Antibody mutations against a cold-shock protein from Streptomycetaceae

The surface this antibody Fv covers on the cold-shock protein is a patch of exposed aromatic side chains on β-strands, bordered by loops carrying both positive and negative charges.

Target: MSYDNKAEGQVKWFNSEKGFGFIAQDSEPDKPLPDVFVHYSAIIVEPGKYRELVDGQRVRFLITRGQKGLQAEEVEPLSKPVQGAHHRH

Starting Fv: VH: EVQLQQPGPVLVKPGASVRMSCKASGYTLQDYDLNWVKQSHGKSLEWIGIIINYIGKIKYNQKFKGKATLTVDTSSSTAYMELNSLTSEDSAVYYCTRDGFIGDEFRLMAYWGQGTSVTVSS VL: DVVLTQTPLSLPVNIGDQASISCKSTKSLLEGEEVTFLDWYLQKPGQSPQLLIYLASNRYSGVPDRFSGSGSGTDFTLKISRVEAEDLGVYYCFQWFSSYTFGSGTKLEIK

Predicted complex (target, then binder):
Amino acid sequence: MSYDNKAEGQVKWFNSEKGFGFIAQDSEPDKPLPDVFVHYSAIIVEPGKYRELVDGQRVRFLITRGQKGLQAEEVEPLSKPVQGAHHRH
Amino acid sequence: EVQLQQPGPVLVKPGASVRMSCKASGYTLQDYDLNWVKQSHGKSLEWIGIIINYIGKIKYNQKFKGKATLTVDTSSSTAYMELNSLTSEDSAVYYCTRDGFIGDEFRLMAYWGQGTSVTVSS
Amino acid sequence: DVVLTQTPLSLPVNIGDQASISCKSTKSLLEGEEVTFLDWYLQKPGQSPQLLIYLASNRYSGVPDRFSGSGSGTDFTLKISRVEAEDLGVYYCFQWFSSYTFGSGTKLEIK
Repeated sequence: MSYDNKAEGQVKWFNSEKGFGFIAQDSEPDKPLPDVFVHYSAIIVEPGKYRELVDGQRVRFLITRGQKGLQAEEVEPLSKPVQGAHHRH
Repeated sequence: EVQLQQPGPVLVKPGASVRMSCKASGYTLQDYDLNWVKQSHGKSLEWIGIIINYIGKIKYNQKFKGKATLTVDTSSSTAYMELNSLTSEDSAVYYCTRDGFIGDEFRLMAYWGQGTSVTVSS
Repeated sequence: DVVLTQTPLSLPVNIGDQASISCKSTKSLLEGEEVTFLDWYLQKPGQSPQLLIYLASNRYSGVPDRFSGSGSGTDFTLKISRVEAEDLGVYYCFQWFSSYTFGSGTKLEIK
């Protein structure tokens, strides 16, 4: 797999108080891909914005191999969070 | 190297307030989270709260809401904790502690100050 | 709140013995099927606590490989394969899943 291939996915969960979460990769329905760990330091943000994600947010990212499995780097948010996700309990 | 410098022992009267410092060196204070921990003599450790710098948020243990106030002065690289309305139950050693995250390793409370002993006596 | 119960409270050993310390949580510390928020600390006499094991089983940098952590969900174990004099002190488990709490401590001491 090429070093320059970027993946896309959706934030499965991100806990801002802990500073990390997991991304569910986009995949074919019959070929699921493993979830990818994301730490806040890998998140690309505009100046003055916090490095955080919300559940359900669309992202683009690079995948590397870390000690604990797949890890995301250069994580770019592609959209604002879905309104309904904000109101869930 | 990373150091968290805390003042030595303090003696205070019941009902007073105390403000203790945690001076950071060897890193940029606002780039890392900072916790405070209480250890009463002969008792376990209690987490007081955390300054989560990357989102500008402070979270308190519910037990310490209204008792402890956490602040940071980035210009002096110093964090502070103030305890109000002191009683004998507040006599303890108070630690400040920082995470040790480096790269893909995340480690809560990897660096500890030496602690400040607070004695509340009438 | 999540309560962590450590056993035993006191663990007398001889140098060279294996030691095993239990920590049980009233709630599962696993988030999202991926991460278990349980750490272990050692406080040697007269010192600040030091991190040994993070996220149930990972040794912190510089921690000897005679220390190992295991467990999942609610039941956790810290093992020391061969106790040395510098291992004496009080061991605390700590959870940061929610409410961030410490266990009651286990004192490792010489028989």

H: and L: mark the binder's heavy and light chains, and unprefixed residues belong to the target. Numbering runs sequentially along each chain rather than by an antibody scheme. Nothing was measured at the bench: all structures and effects on binding are a model's predictions. Each mutant is built on, and compared with, the best design so far, called the parent sequence.

1. H:F101→I replaces a CDR-H3 ring that has no consistent contact with the target. The mutation is predicted to be harmless but brings no gain, so it is not kept. Isoleucine finds no partner either, which probably explains the tie.

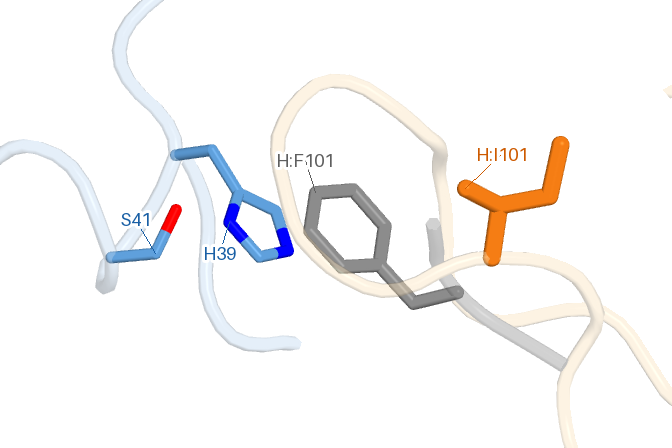
H:F101→I is shown with target H39 and S41, the old side chain in gray, the new one in orange and target residues in blue. In every panel, a dashed line is a polar contact in that particular model; the text follows the consensus of the predictions, so the two can differ.

2. H:I102→N makes the next residue polar; this isoleucine also lacks a lasting target contact. The mutant comes out ahead in the prediction and becomes the parent sequence. Asparagine does not engage the target either, so contacts do not explain the gain.

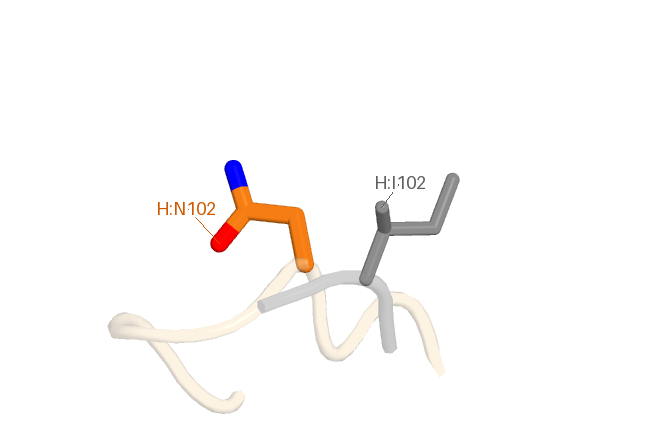
H:I102→N is shown with no target residue near enough to draw.

3. H:D33→S, H:A110→L, L:G32→D and L:F37→L arrive together. Neither heavy-chain residue has a regular partner, while in CDR-L1 the L:G32 backbone hydrogen-bonds to K12 and L:F37 rests against K18 and F20. The combination is expected to help and is carried forward. H:S33 grazes Y40, H:L110 stays unengaged, L:D32 lies against W13, and L:L37 retains K18 and F20. Elsewhere, H:D99 gains a hydrogen bond to Y40 and H:Y54 a backbone one to R51, while those from H:I55 to Y50 and L:E34 to W13 disappear. A better fit around Y40 may contribute, but no single mutation can take the credit.

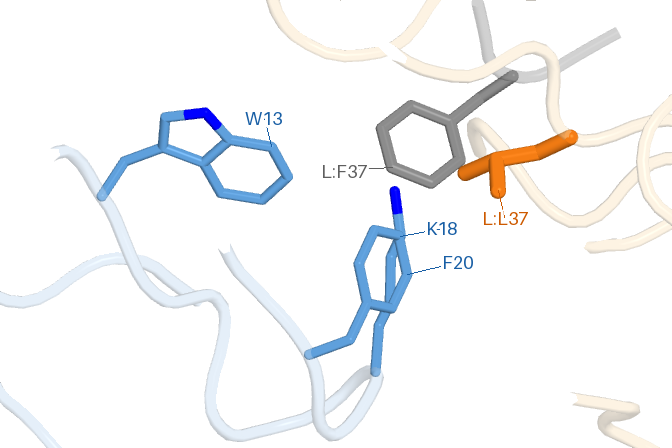
L:F37→L is shown with target W13, K18 and F20.

4. H:D31→W, H:K57→Y, H:K59→H and H:D104→T each replace a charged residue. The lysines form salt bridges with E17, the H:D31 backbone bonds to Y40, and H:D104 engages G66, Q67, K68 and Q71. This mutant falls far behind in the prediction and is dropped. It cannot be placed reliably on the target, so its contacts are unknown. Losing the charge pairing at E17 is one plausible cause among several.

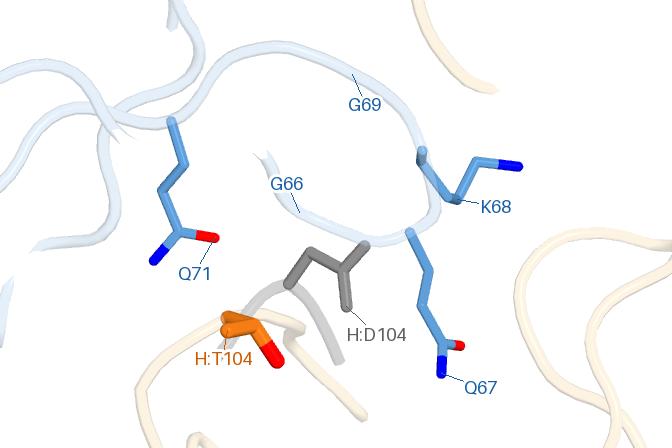
H:D104→T is shown with target G66 through G69 and Q71.

5. H:Y54→H shrinks a CDR-H2 ring that leans on G19 and Y40, at a position whose backbone bonds to that of R51. The modelled interaction gets weaker, and tyrosine stays. Histidine holds on to Y40 and R51 and bonds to the S16 backbone, but H:D104 loses its packing against Q67 and its bond to K68. The cost may therefore arise away from the mutation.

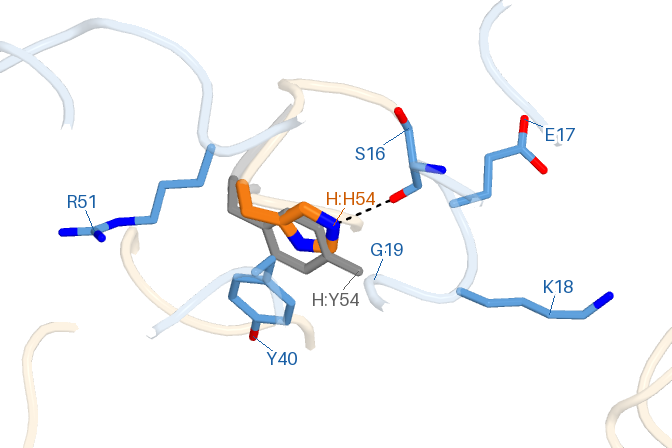
H:Y54→H is shown with target S16 through G19, Y40 and R51.

6. H:F106→S removes a CDR-H3 ring nestled against F20, F37 and H39. The change is predicted to be tolerated, without benefit, and is not adopted. Serine only brushes K18, F20 and H39, while L:E34 regains its hydrogen bond to W13. That bond may compensate, or the ring may contribute less than its position suggests.

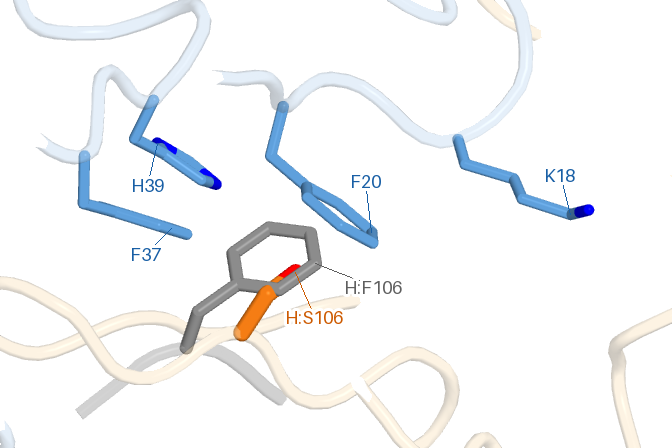
H:F106→S is shown with target K18, F20, F37 and H39.

7. H:R107→G strips away a CDR-H3 side chain with no persistent target contact. This is predicted to be advantageous and joins the parent sequence. Glycine makes no contact itself, but H:F101 now meets Q71, L:E34 bonds to W13, and the L:R59 backbone bonds to Q67. Meanwhile H:D31 and H:D104 give up hydrogen bonds. Added flexibility or the loss of a positive charge may let the loops settle differently.

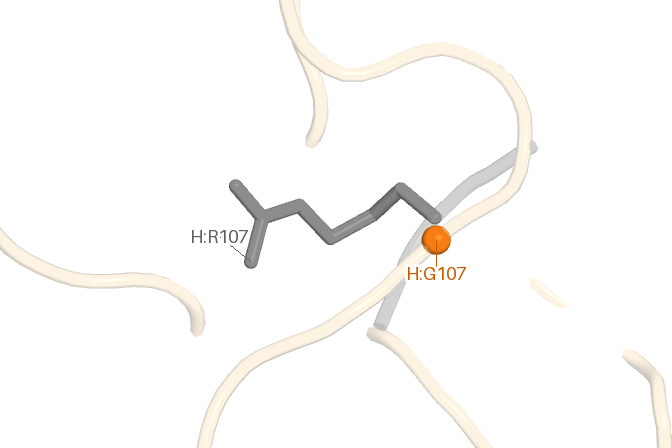
H:R107→G is shown with no target residue within drawing range.

8. H:I55→P alters a CDR-H2 residue touching S16, E17 and E52. It is predicted to be very damaging and is discarded. Proline meets Y50 instead, and H:Y54 loses its hydrogen bonds to the S16, E17 and G19 backbones. The constrained proline probably reshapes the loop, at a cost that new contacts from H:D31 and H:N53 do not repay.

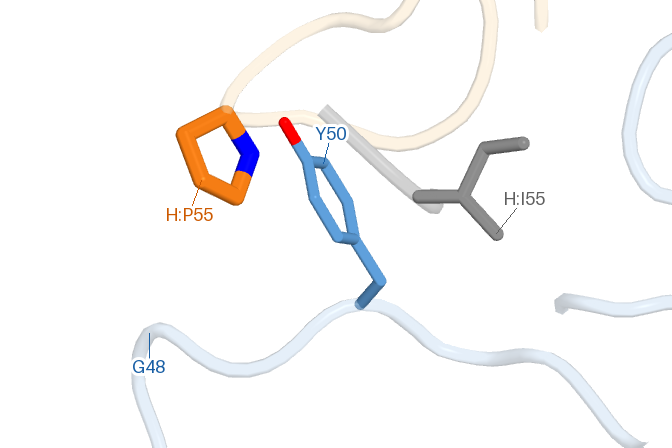
H:I55→P is shown with target G48 and Y50, the old binder overlaid on the new pose.

9. L:R59→T changes a CDR-L2 residue whose backbone hydrogen-bonds to Q67. The modelled interaction is about as strong as before, so the parent sequence stands. Threonine makes the same bond, which presumably depends little on the side chain.

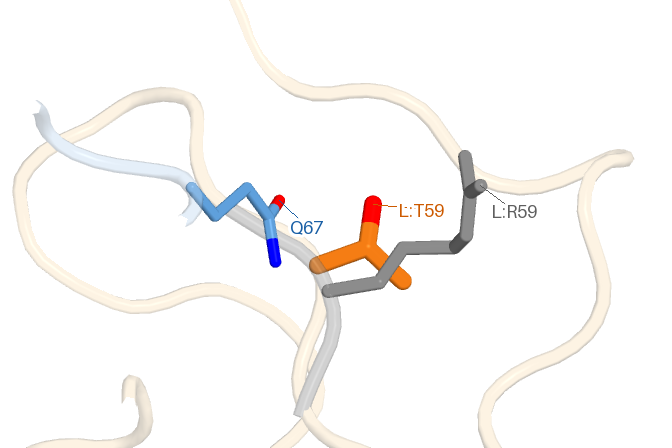
L:R59→T is shown with target Q67.

10. L:W96→Q replaces the CDR-L3 tryptophan that covers K18 and F20 and bonds to K18 through its backbone. The mutation is expected to hurt badly and is rejected. No dependable binding arrangement emerges. The broad indole likely provides a nonpolar surface for the lysine's aliphatic stem and the phenyl ring, which glutamine cannot match.

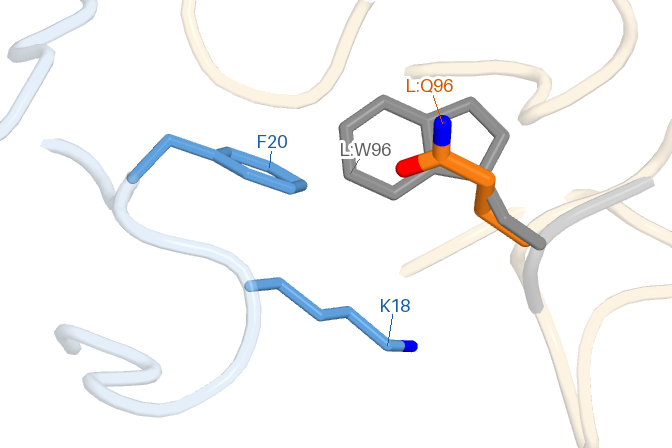
L:W96→Q is shown with target K18 and F20, the mutant overlaid on the earlier design's pose.

11. H:Y54→W and H:I55→T are combined with L:L37→F and L:R59→Y. H:Y54 bonds to the S16, E17 and G19 backbones, H:I55 touches S16, E17 and E52, L:L37 meets K18 and F20, and L:R59 bonds to Q67. The modelled interaction gets much weaker, and none is kept. Of those H:Y54 bonds, tryptophan retains only the one to S16. H:T55 and L:Y59 make only glancing contact, and although L:F37 keeps its partners, L:E31 loses a salt bridge to K18. A loosened CDR-H2 is a reasonable suspect, though the effects cannot be separated.

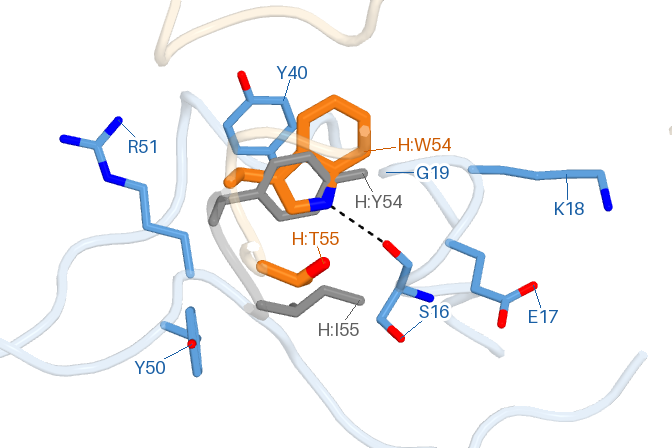
H:Y54→W and H:I55→T are shown with target S16 through G19, Y40, Y50 and R51.

12. H:D99→M, H:F106→Y, L:D32→W and L:Y54→L span both chains. H:D99 hydrogen-bonds to Y40, H:F106 contacts F20, F37 and H39, L:D32 adjoins W13, and the framework residue L:Y54 bonds to Q67. In the prediction this mutant comes out far behind, leaving the parent sequence unchanged. H:M99 lets go of Y40, L:L54 merely skims K68, and H:F101 slips off F37 and Q71. The new aromatics keep most of their predecessors' partners, so the lost hydrogen bonds seem the likelier cause, though neither is tested alone.

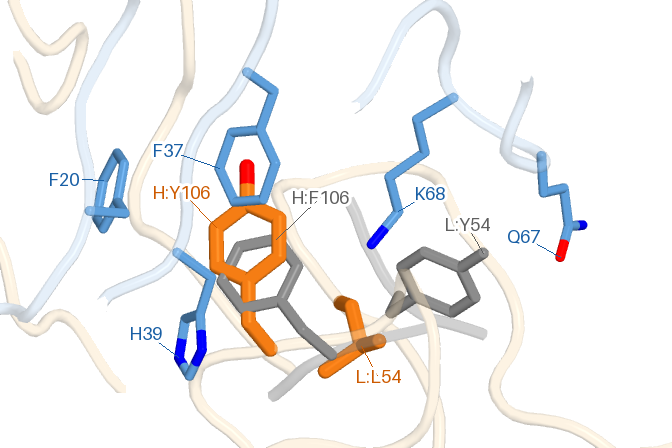
H:F106→Y and L:Y54→L are shown with target F20, F37, H39, Q67 and K68.

13. H:K57→L puts a hydrocarbon side chain in place of a lysine salt-bridged to E17. It is predicted to be very harmful, so lysine remains. Leucine still touches E17 but cannot pair with its charge, and CDR-H3 loses contacts with Q67 and Q71. This suggests that the charge matters here, beyond simply filling space.

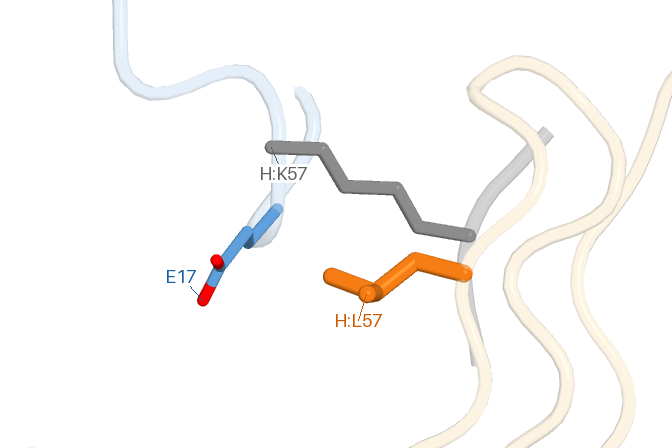
H:K57→L is shown with target E17.

14. H:Y54→H returns, now in a parent sequence carrying H:G107, where the tyrosine bonds to the S16, E17, G19 and R51 backbones and leans on Y40. The mutant comes out roughly level in the prediction and is not adopted. Histidine makes the same contacts as in mutant 5. The H:D104 contacts lost there are already absent here, which may explain why the penalty disappears.

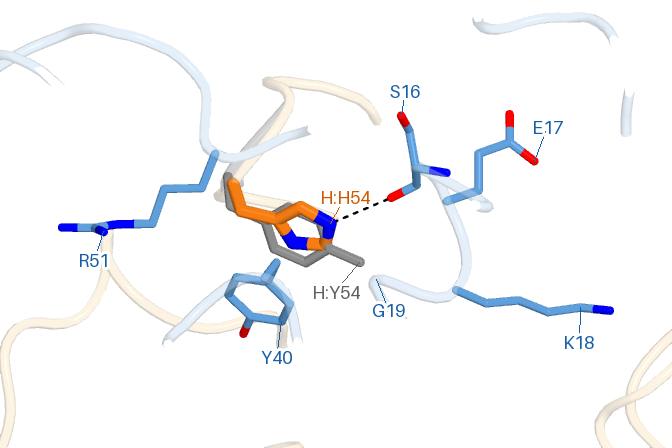
H:Y54→H is shown beside target S16 through G19, Y40 and R51.

15. H:I55→F, H:K57→H, H:F101→R and H:G103→Y alter CDR-H2 and CDR-H3. H:I55 touches S16, E17 and E52, H:K57 pairs with E17, H:F101 lies against F37, H39 and Q71, and the H:G103 backbone bonds to Q71. The set is expected to hurt and is dropped. H:R101 gains a salt bridge to E73 and a bond to S41, H:Y103 spreads across F22, F37, K68 and G69, and H:F55 trades E17 for R51. H:H57 loses E17 altogether, which, given mutant 13, may outweigh the additions.

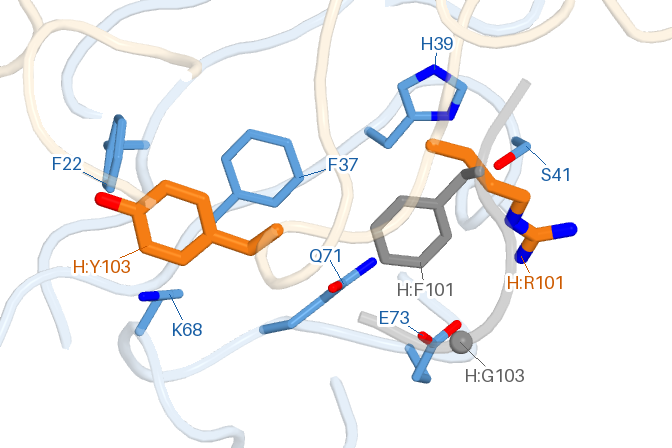
H:F101→R and H:G103→Y are shown with target F22, F37, H39, S41, K68, Q71 and E73.

16. H:D31→Y enlarges a CDR-H1 residue that only grazes Y40. The mutation is predicted to be neutral, and aspartate is retained. Tyrosine makes equally faint contact, suggesting a peripheral position.

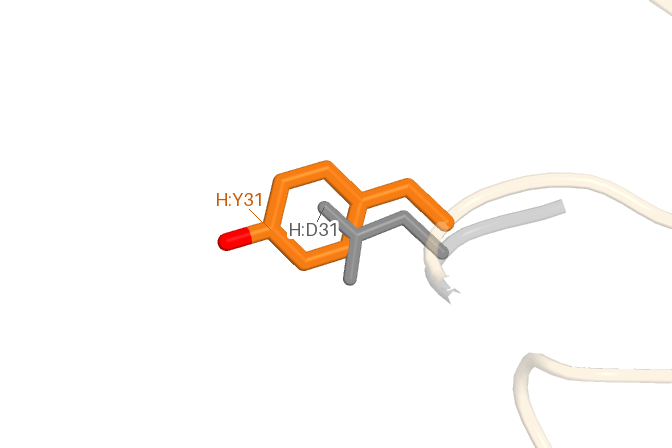
H:D31→Y is shown with no target residue close enough to include.

The best design is mutant 7, which comes out far ahead of the start in the prediction and has a confidently modelled interface. It carries H:D33→S, H:I102→N, H:R107→G, H:A110→L, L:G32→D and L:F37→L.

Final Fv: VH: EVQLQQPGPVLVKPGASVRMSCKASGYTLQDYSLNWVKQSHGKSLEWIGIIINYIGKIKYNQKFKGKATLTVDTSSSTAYMELNSLTSEDSAVYYCTRDGFNGDEFGLMLYWGQGTSVTVSS VL: DVVLTQTPLSLPVNIGDQASISCKSTKSLLEDEEVTLLDWYLQKPGQSPQLLIYLASNRYSGVPDRFSGSGSGTDFTLKISRVEAEDLGVYYCFQWFSSYTFGSGTKLEIK

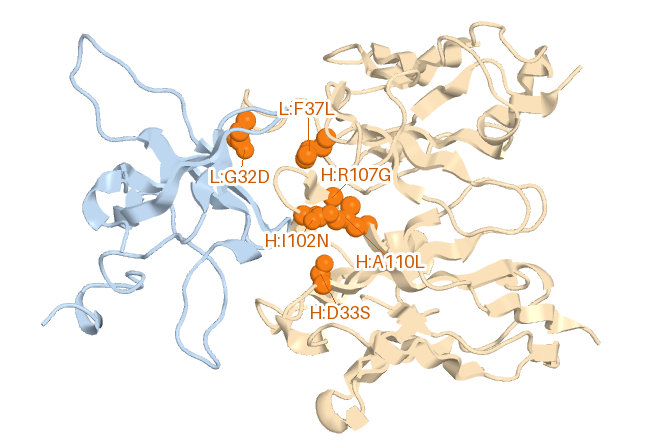
The whole final complex is shown with the target in pale blue, the binder in pale orange and side chains that differ from the start as orange spheres.

Against this target, the predictions favor a large aromatic at L:96 over K18 and F20, a positive charge at H:57 facing E17, and isoleucine at H:55 beside a hydrogen-bonding ring at H:54. Tyrosine is the safer ring there, since tolerance of histidine depends on the background. With less certainty, because they change only in groups, they also favor lysine at H:59 for E17 and hydrogen-bonding side chains at H:99 for Y40 and L:54 for Q67.

Within CDR-H3, the predictions prefer asparagine at H:102 and glycine at H:107, although neither steadily touches the target. H:31, H:106 and L:59 each tolerate the single substitution tried. The changes to avoid, on these predictions, are proline at H:55, an uncharged residue at H:57 and a smaller polar replacement for L:W96.